The target is a PD-(D/E)XK nuclease domain-containing protein from Fusobacterium mortiferum.

Target sequence: ITKYYENPYHMLLLGFFYALDGYYLPKSNMEAGYGRADIILFPRDKTKAGYILELKRAYTKKPEKEVEKALQQIEDNKYYVELERYGVKEIVKLGYVFDGKKVISSYVK

Starting nanobody, numbered sequentially along the chain: QVQLVESGGGLVQAGDSLRVSCAGSGFLFILYLVGWFRQAPGKEREFVASIDILGDTNYADSVRGRFTISRDNAESMMYLQMNSLKPEDTAVYYCAASLVHDSSGTRPEDYDYWGQGTQVTVSS

Computed backbone of the complex, before any changes:
């Protein structure tokens, strides 16, 4: 672990690039439904799950509340509409909260 | 769909080392908290080790200093290097995965997906 670990989004993004070795199309900065999602992952094989990731950096005593907010943002902004239009049947909605070195997450389907 | 397949179990002598592996398929491995549990005959499944998406590790006290968990996200593999094995380490070893991260990941109910297990037997 190095001093540069204070940017957990950087490590997560590097991981996404490795995981996308031809199986998923990442879309960042794309508007989905009524708002902007951090990352939407479109599976090239539509029988696989699509993923919607809301990434937050928050230094808080209650990071689980920020995860709940992230999941609520996906629902309120209807980020899943792009995946539905693409023809994906299973959509996994993920909230990630980074507070320096730690990650807290949860998901809904 | 999501599959986790363990390998590398076997029969070894006390004091030996053994490495077990877990191959993940059908999911984006890098997004998951992954871990190892074990179950000896007549006992509850117990936590061994976990590693999250940032590479942060956690170990049960009984294995700390002897076992090392690692992951290779490019190959969708997780490993458990087991050194200085004892007869008490005899168990079926299971890999597990979860999209839910917390600071520990030490309970079986924290994990959504499980492999079928690989037997590790340590004789005296």
């Amino acid at each position: 672990i190095t001093k540069y670990y204070e940017n957990p989004y950087h490590m997560l993004l590097l991981g996404f690039f490795y995981a996308l070795d031809g199986y998923y199309l990442p879309k960042s900065n794309m508007e989905a439904g009524y708002g902007r999602a951090d990352i939407i992952l479109f599976p090239r094989d539509k029988t696989k799950a699509g993923y919607i990731l809301e990434l937050k950096r928050a230094y808080t005593k209650k990071p689980e509340k920020e995860v709940e907010k992230a999941l609520q943002q996906i629902e309120d902004n209807k980020y899943y509409v792009e995946l539905e239009r693409y023809g994906v049947k299973e959509i996994v909605k993920l909230g990630y909260v980074f507070d320096g070195k730690k990650v807290i997450s949860s998901y809904v389907k | 769909q999501v599959q986790l397949v363990e390998s590398g179990g076997g029969l070894v002598q006390a004091g030996d080392s053994l490495r077990v592996s877990c191959a993940g398929s059908g999911f984006l491995f890098i997004l998951y908290l992954v871990g190892w549990f074990r179950q000896a005959p007549g006992k509850e499944r117990e936590f061994v080790a976990s590693i999250d998406i940032l590479g942060d590790t956690n170990y049960a006290d009984s294995v700390r200093g002897r076992f090392t968990i690692s992951r290779d996200n490019a190959e969708s593999m997780m490993y458990l290097q087991m050194n200085s094995l004892k007869p008490e380490d005899t168990a079926v070893y299971y890999c597990a995965a979860s999209l839910v991260h917390d600071s520990s990941g030490t309970r079986p109910e924290d994990y959504d997906y499980w492999g079928q297990g690989t037997q590790v037997t340590v004789s005296s």

All structures and binding effects here are computed rather than measured.

## Candidate 1: positions 30, 31 and 113

The binder's mutations are I to E at position 30, L to D at position 31 and Y to D at position 113. In CDR1, I30 rests on target G15, F16 and A19, while L31 meets target F16 and Y51 and makes a backbone hydrogen bond to Y96. In CDR3, Y113 only grazes target K109.

Against the starting design, the predicted advantage goes to the start by a wide margin, so it remains the running best. The variant cannot be placed reliably on the target. A likely cause is the cost of burying acidic groups against nonpolar side chains.

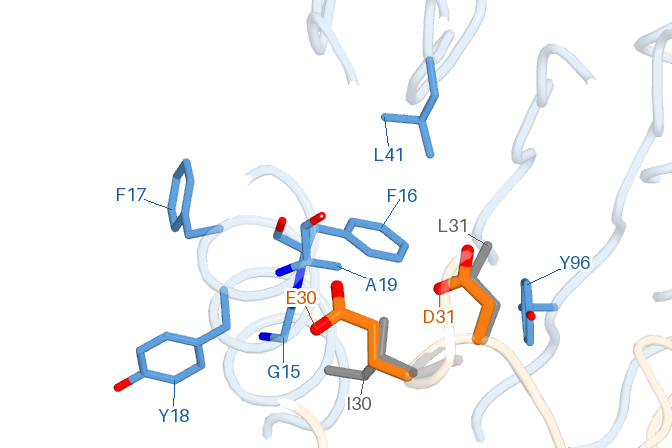
Binder D31 and E30 laid onto the earlier pose, with old side chains gray, new ones orange and target residues, including F16, A19 and Y96, blue. Here and below, any dashes link polar atoms that lie close in one sampled model; the text goes by what most predictions agree on, which may be fewer bonds.

## Candidate 2: positions 99 and 101

CDR3 takes L to Q at position 99 and H to N at position 101. L99 lies against target L94 and Y107, and H101 against target V103 and I104. Both hydrogen-bond to target S105, with H101 pairing backbone to backbone along that strand.

Introduced into the running best, the pair produces a large predicted loss in binding and is dropped. No dependable pose emerges. The amides probably cover this nonpolar surface less well.

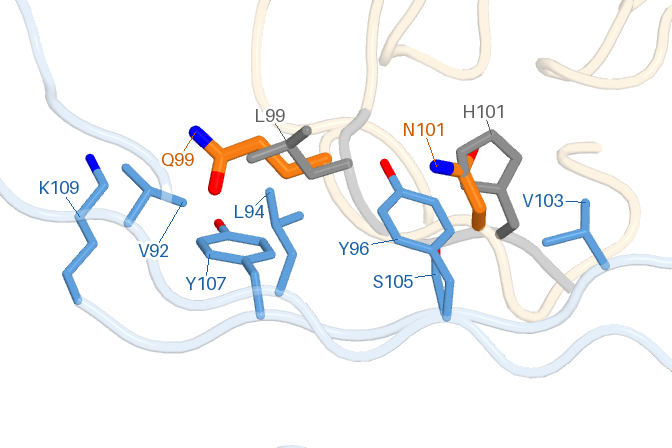
Binder N101 and Q99 laid onto the earlier pose, beside target L94, V103, S105 and Y107.

## Candidate 3: positions 28, 31 and 112

This candidate combines L to I at position 28, L to Y at position 31 and D to N at position 112. Binder L28 touches target Y24 and Y51, L31 touches target F16 and Y51, and D112 hydrogen-bonds to target Y107.

For predicted binding, the combination is detrimental, and it is set aside. Its contacts are uncertain. Tyrosine may crowd the space that leucine fills, and asparagine may accept a hydrogen bond less strongly than aspartate.

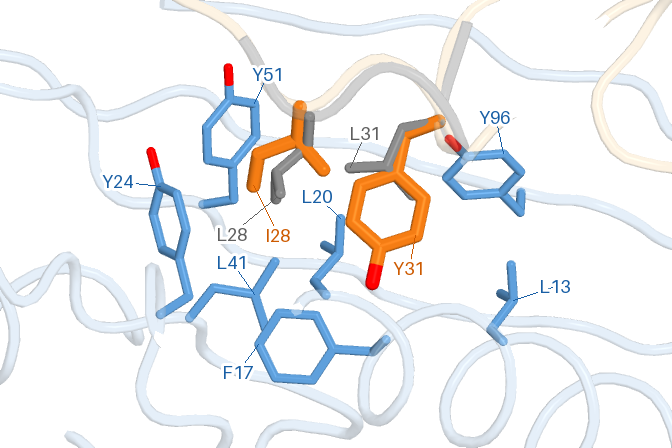
The mutations to binder Y31 and I28, with target F17, Y24, Y51 and Y96.

## Candidate 4: positions 99 and 100

Next come L to W at position 99 and V to S at position 100. Both original binder residues lean on target Y107, and L99 also reaches target L94.

The variant is expected to lose affinity, so the running best stands. With no trustworthy pose, we can only infer that tryptophan fits poorly or that serine gives up useful nonpolar contact.

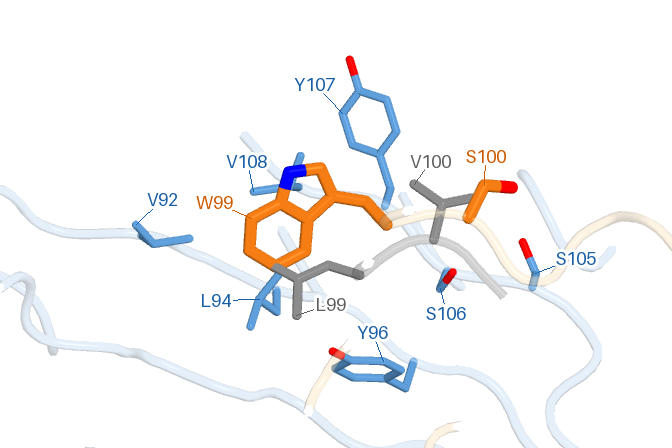
The mutations to binder W99 and S100, with target L94, S106 and Y107.

## Candidate 5: positions 31, 53 and 101

All three binder loops change: L to V at position 31, I to W at position 53 and H to W at position 101. L31 contacts target F16 and Y51, I53 in CDR2 contacts target Y96 and V103, and H101 follows the target strand from V103 to S105.

Carrying these mutations, the binder is predicted to bind far worse than the running best, and none is kept. Its placement is unresolved. Two bulky tryptophans near target V103 may be more than the site can hold.

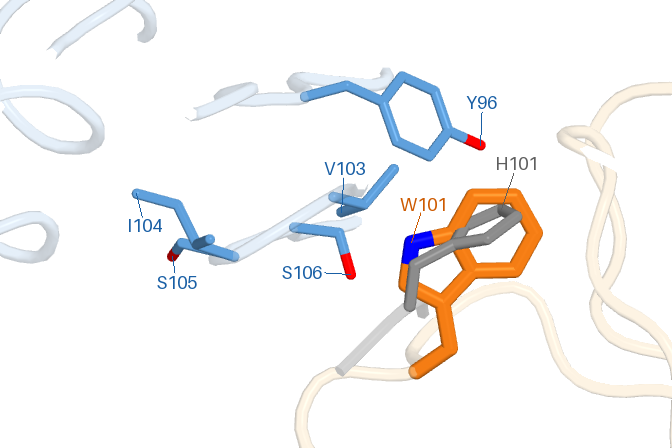
The mutation to binder W101, with target Y96, V103, I104 and S105.

## Candidate 6: positions 100 and 102

The mutations are V to L at position 100 and D to T at position 102. Binder V100 sits on target Y107, while D102 only brushes target I104.

Against the running best, the predicted advantage goes to the variant, and both mutations carry forward. L100 reaches target S106, and T102 stays peripheral. Target V103 gains contact with binder D52 and loses it with binder I53. Leucine's longer reach may help cover the strand, but neither mutation is tested alone.

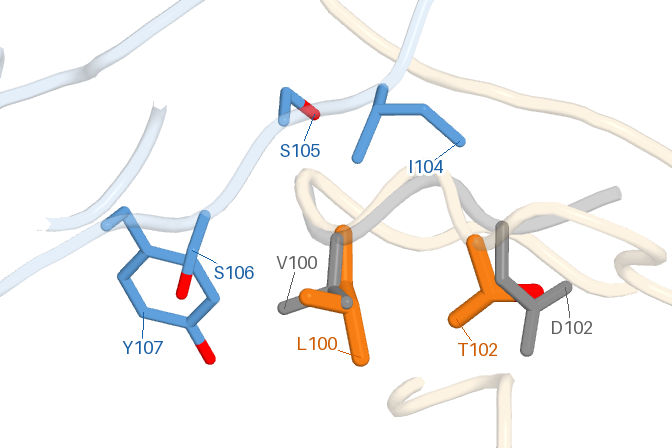
The mutations to binder L100 and T102, along target I104 to Y107.

## Candidate 7: positions 31, 53 and 112

Here the binder takes L to F at position 31, I to V at position 53 and D to L at position 112. In the running best, L31 meets target F17 and Y51, I53 meets target Y96, and D112 hydrogen-bonds to target Y107.

Introduced together, these produce a loss in modelled binding and are discarded. F31 keeps the backbone bond to target Y96 but now lies against target L41 and L53. V53 shifts to target V103, L112 touches target Y107 without a hydrogen bond, and binder L54 leaves target Y9. The new packing apparently does not repay what is lost.

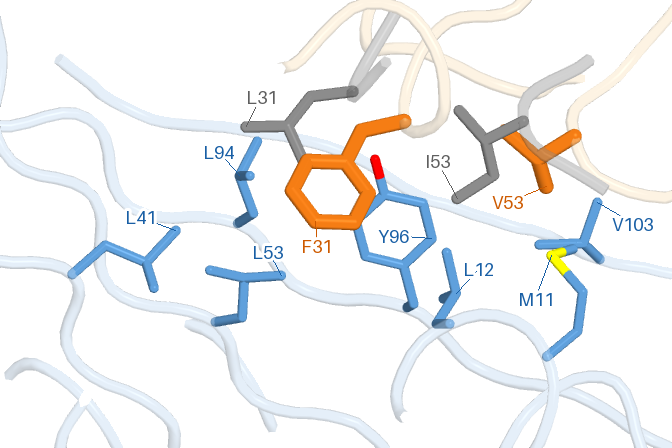
The mutations to binder F31 and V53, with target L41, L53, Y96 and V103.

## Candidate 8: position 99

The only mutation is L to Y at position 99, where the binder's leucine nestles against target L94 and Y107 and makes a backbone hydrogen bond to S105.

For predicted binding, it is strongly detrimental, and leucine stays. No reliable complex is found. Because this mutation stands alone, it shows that position 99 is sensitive. A rigid ring with a polar tip probably cannot reproduce leucine's fit.

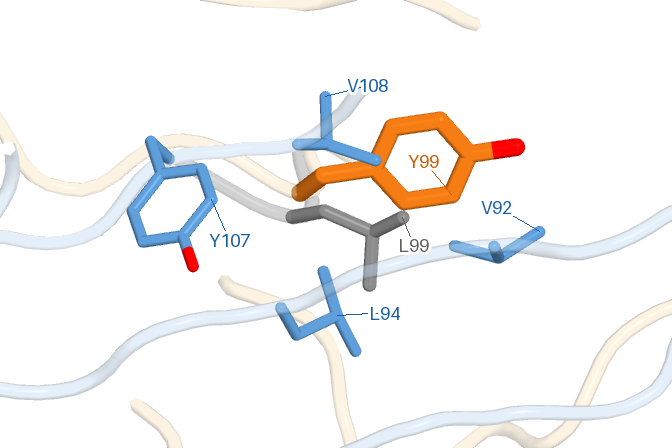
The mutation to binder Y99, with target V92, L94 and Y107.

## Candidate 9: positions 31, 54 and 102

This candidate has L to I at position 31, L to W at position 54 and T to Y at position 102. Binder L31 contacts target F17 and Y51, L54 contacts target Y9, F98 and V103, and T102 skims target V103 and I104.

The variant is expected to lose much of its affinity and is not kept. It has no convincing pose. Tryptophan may overfill its site, and even isoleucine could disturb packing, since it branches closer to the backbone than leucine.

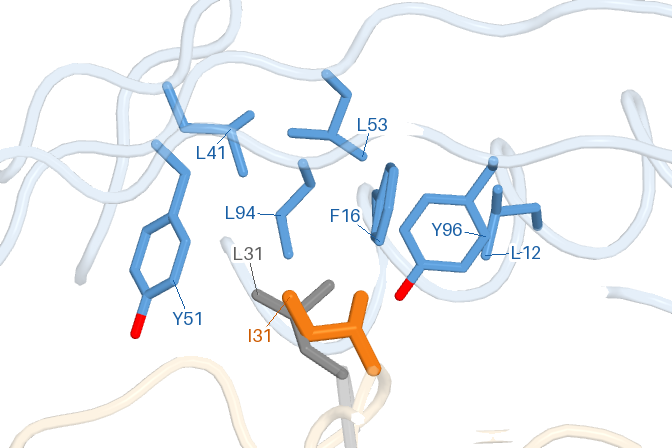
The mutation to binder I31, with target F16, Y51, L53 and Y96.

## Candidate 10: position 28

The mutation is L to P at position 28, where the binder's leucine rests on target Y24 and Y51.

Carrying proline, the binder is predicted to bind better and becomes the running best. P28 keeps both tyrosine contacts and adds target L41. Elsewhere, binder Y32 gains a hydrogen bond to target Y51, I53 regains target V103, and L54 reaches target K102. Proline packs well on aromatic rings and restricts the backbone, so it may hold CDR1 in a shape that seats the wider interface better.

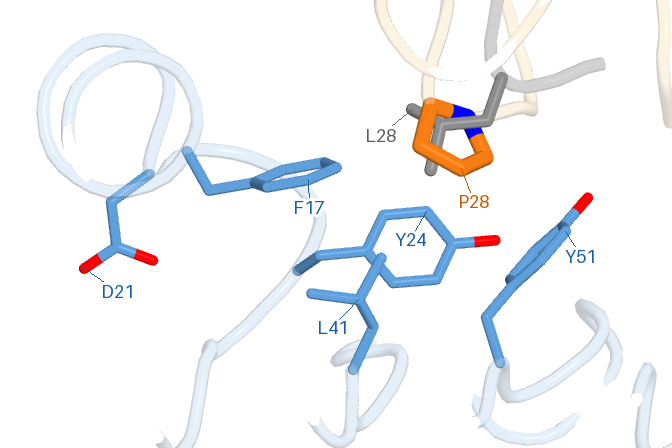
The mutation to binder P28, with target Y24, L41 and Y51.

## Candidate 11: position 30

Next is I to F at position 30. The binder's isoleucine lies on F16 and F17 of a target helix.

Against the running best, predicted binding is about a tie, and isoleucine is retained. F30 touches target G15, F16 and L20, while binder L31 loses target F17. This looks like an even trade of nonpolar contacts.

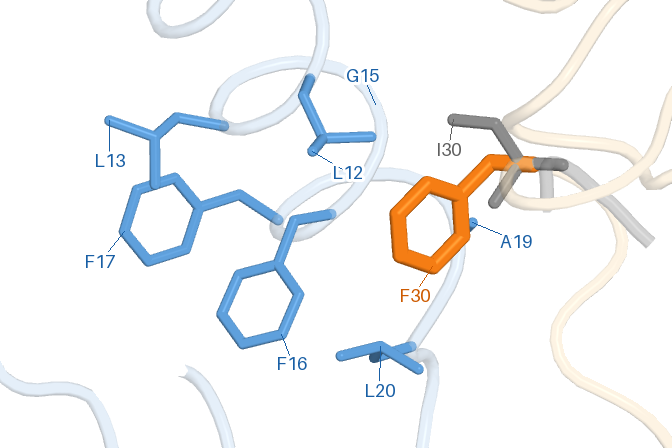
The mutation to binder F30, with target G15, F16, F17 and L20.

## Candidate 12: position 32

The mutation is Y to N at position 32, where the binder's tyrosine hydrogen-bonds to target Y51.

Introduced into the running best, it produces a large loss in computed binding, so tyrosine stays. The variant's position on the target is uncertain. Asparagine can also form hydrogen bonds, but it probably lacks the reach, and it has no ring to support the loop.

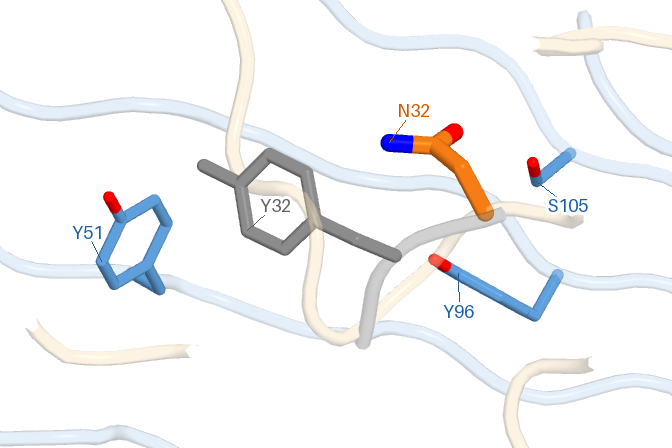
The mutation to binder N32, with target Y51, Y96 and S105.

## Candidate 13: positions 53 and 99

This pairs I to F at position 53 with L to K at position 99. Binder I53 touches target Y96, F98 and V103, and L99 touches target L94 and Y107.

For predicted binding, the pair is highly detrimental and is dropped. No clear pose results. Lysine would bring charge to a nonpolar patch, and phenylalanine may crowd the target's rings. Either could account for the loss.

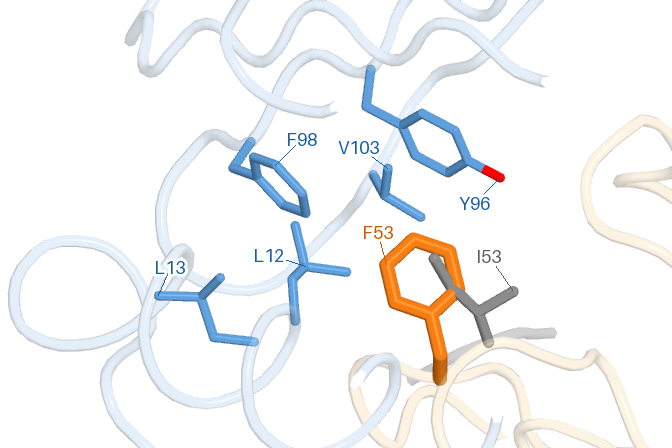
The mutation to binder F53, with target Y96, F98 and V103.

## Candidate 14: positions 101, 102 and 105

CDR3 takes H to Q at position 101, T to D at position 102 and G to V at position 105. H101 lies along target V103 to S105, bonding to S105 through backbone and side chain. T102 grazes target I104, and binder G105 has no lasting target contact.

The variant is expected to gain affinity and becomes the running best. Q101 keeps the strand packing and adds target Y96, though of the bonding to S105 only a backbone hydrogen bond remains. Binder D102 is peripheral, and V105 makes no consistent contact. Binder L31 gains target L13, and Y32 now leans on target Y51, while binder P28, D52 and L100 lose target L41, V103 and S106, respectively. Flexible glutamine may let the interface settle differently, but these mixed changes single out no mutation as the cause.

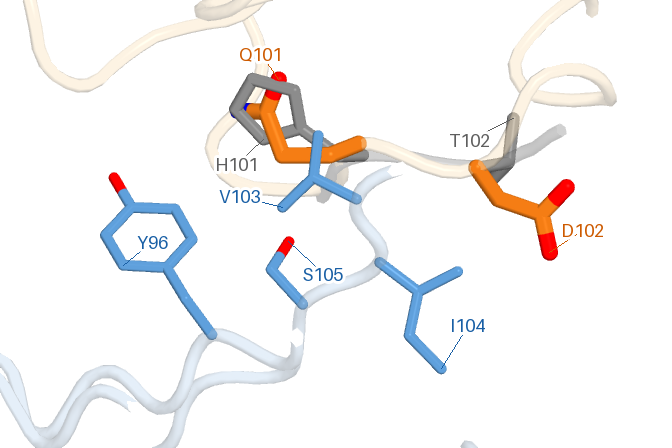
The mutations to binder Q101 and D102, with target Y96, V103, I104 and S105.

## Candidate 15: positions 28, 30 and 99

The mutations are P to L at position 28, I to F at position 30 and L to R at position 99. Binder P28 contacts target F17, Y24 and Y51, I30 contacts target L13, F16 and F17, and L99 contacts target L94 and Y107.

Carrying all three, the binder is predicted to bind far worse, and the running best stands. No pose is dependable. Since F30 alone is about neutral in candidate 11, the likelier causes are arginine's charge and size and the removal of proline.

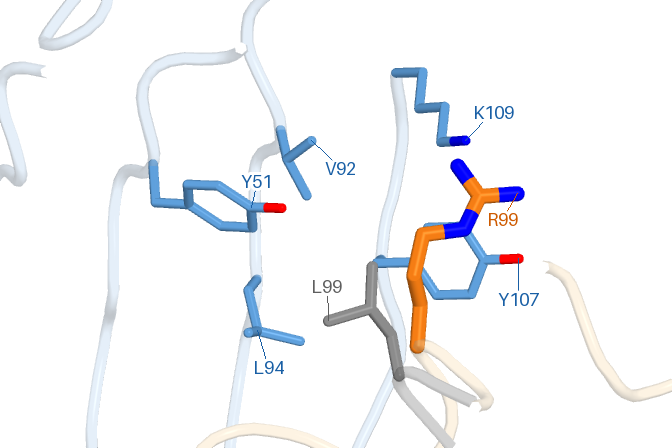
Binder R99 laid onto the earlier pose, beside target V92, L94, Y107 and K109.

## Candidate 16: positions 54 and 101

This candidate has L to E at position 54 and Q to I at position 101. Binder L54 touches target Y9, F98, K102 and V103, while Q101 touches target Y96 and V103 to S105.

In predicted binding, the running best holds a large advantage and is retained. The variant cannot be positioned with confidence. Glutamate probably suits the largely nonpolar site poorly despite target K102, and branched isoleucine may hinder the approach to the strand.

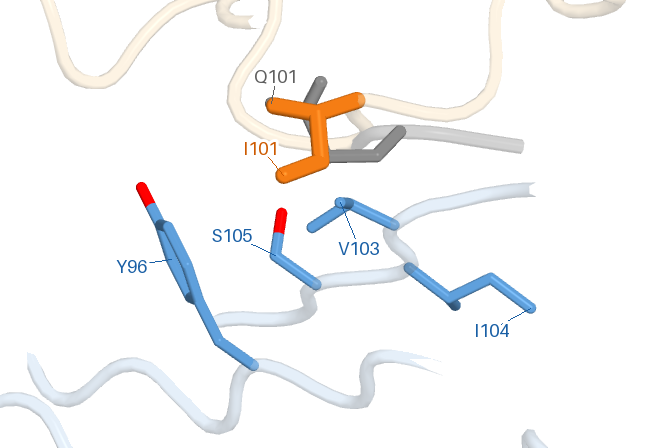
The mutation to binder I101, with target Y96, V103, I104 and S105.

## The resulting design

The overall best is candidate 14. It differs from the start by L to P at position 28, V to L at position 100, H to Q at position 101 and G to V at position 105. Its predicted binding is far better than the start's, although the modelled interface is only moderately confident.

Final sequence: QVQLVESGGGLVQAGDSLRVSCAGSGFPFILYLVGWFRQAPGKEREFVASIDILGDTNYADSVRGRFTISRDNAESMMYLQMNSLKPEDTAVYYCAASLLQDSSVTRPEDYDYWGQGTQVTVSS

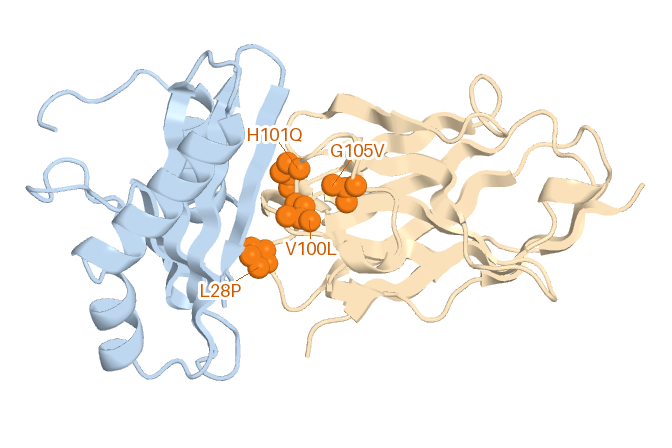
The whole final complex, with the target pale blue, the binder pale orange and side chains that differ from the start as orange spheres.

## What this target wants

The predictions favor medium-sized nonpolar side chains on the target's aromatic-rich surface, supported by hydrogen bonds to target Y51, Y96, S105 and Y107.

In the binder's CDR1, single mutations support proline at 28 and tyrosine at 32, while position 30 accepts isoleucine or phenylalanine. Leucine is favored at 31, as are I53 and L54 in CDR2, though their replacements are only tested alongside other mutations.

In CDR3, the predictions favor leucine at 99: every candidate replacing it fares worse, including the one with tyrosine alone. Binder L100 and Q101 along the target strand, and D112 bonding to target Y107, have support only from combined mutations. Binder positions 102 and 105 make little direct contact.

The predictions argue against charge at binder positions 30, 31, 54 and 99, against large rings at 31, 53, 54, 99 and 101, and against shortening Y32 to asparagine. These cautions are firmest at 32 and 99, where single mutations isolate the effect.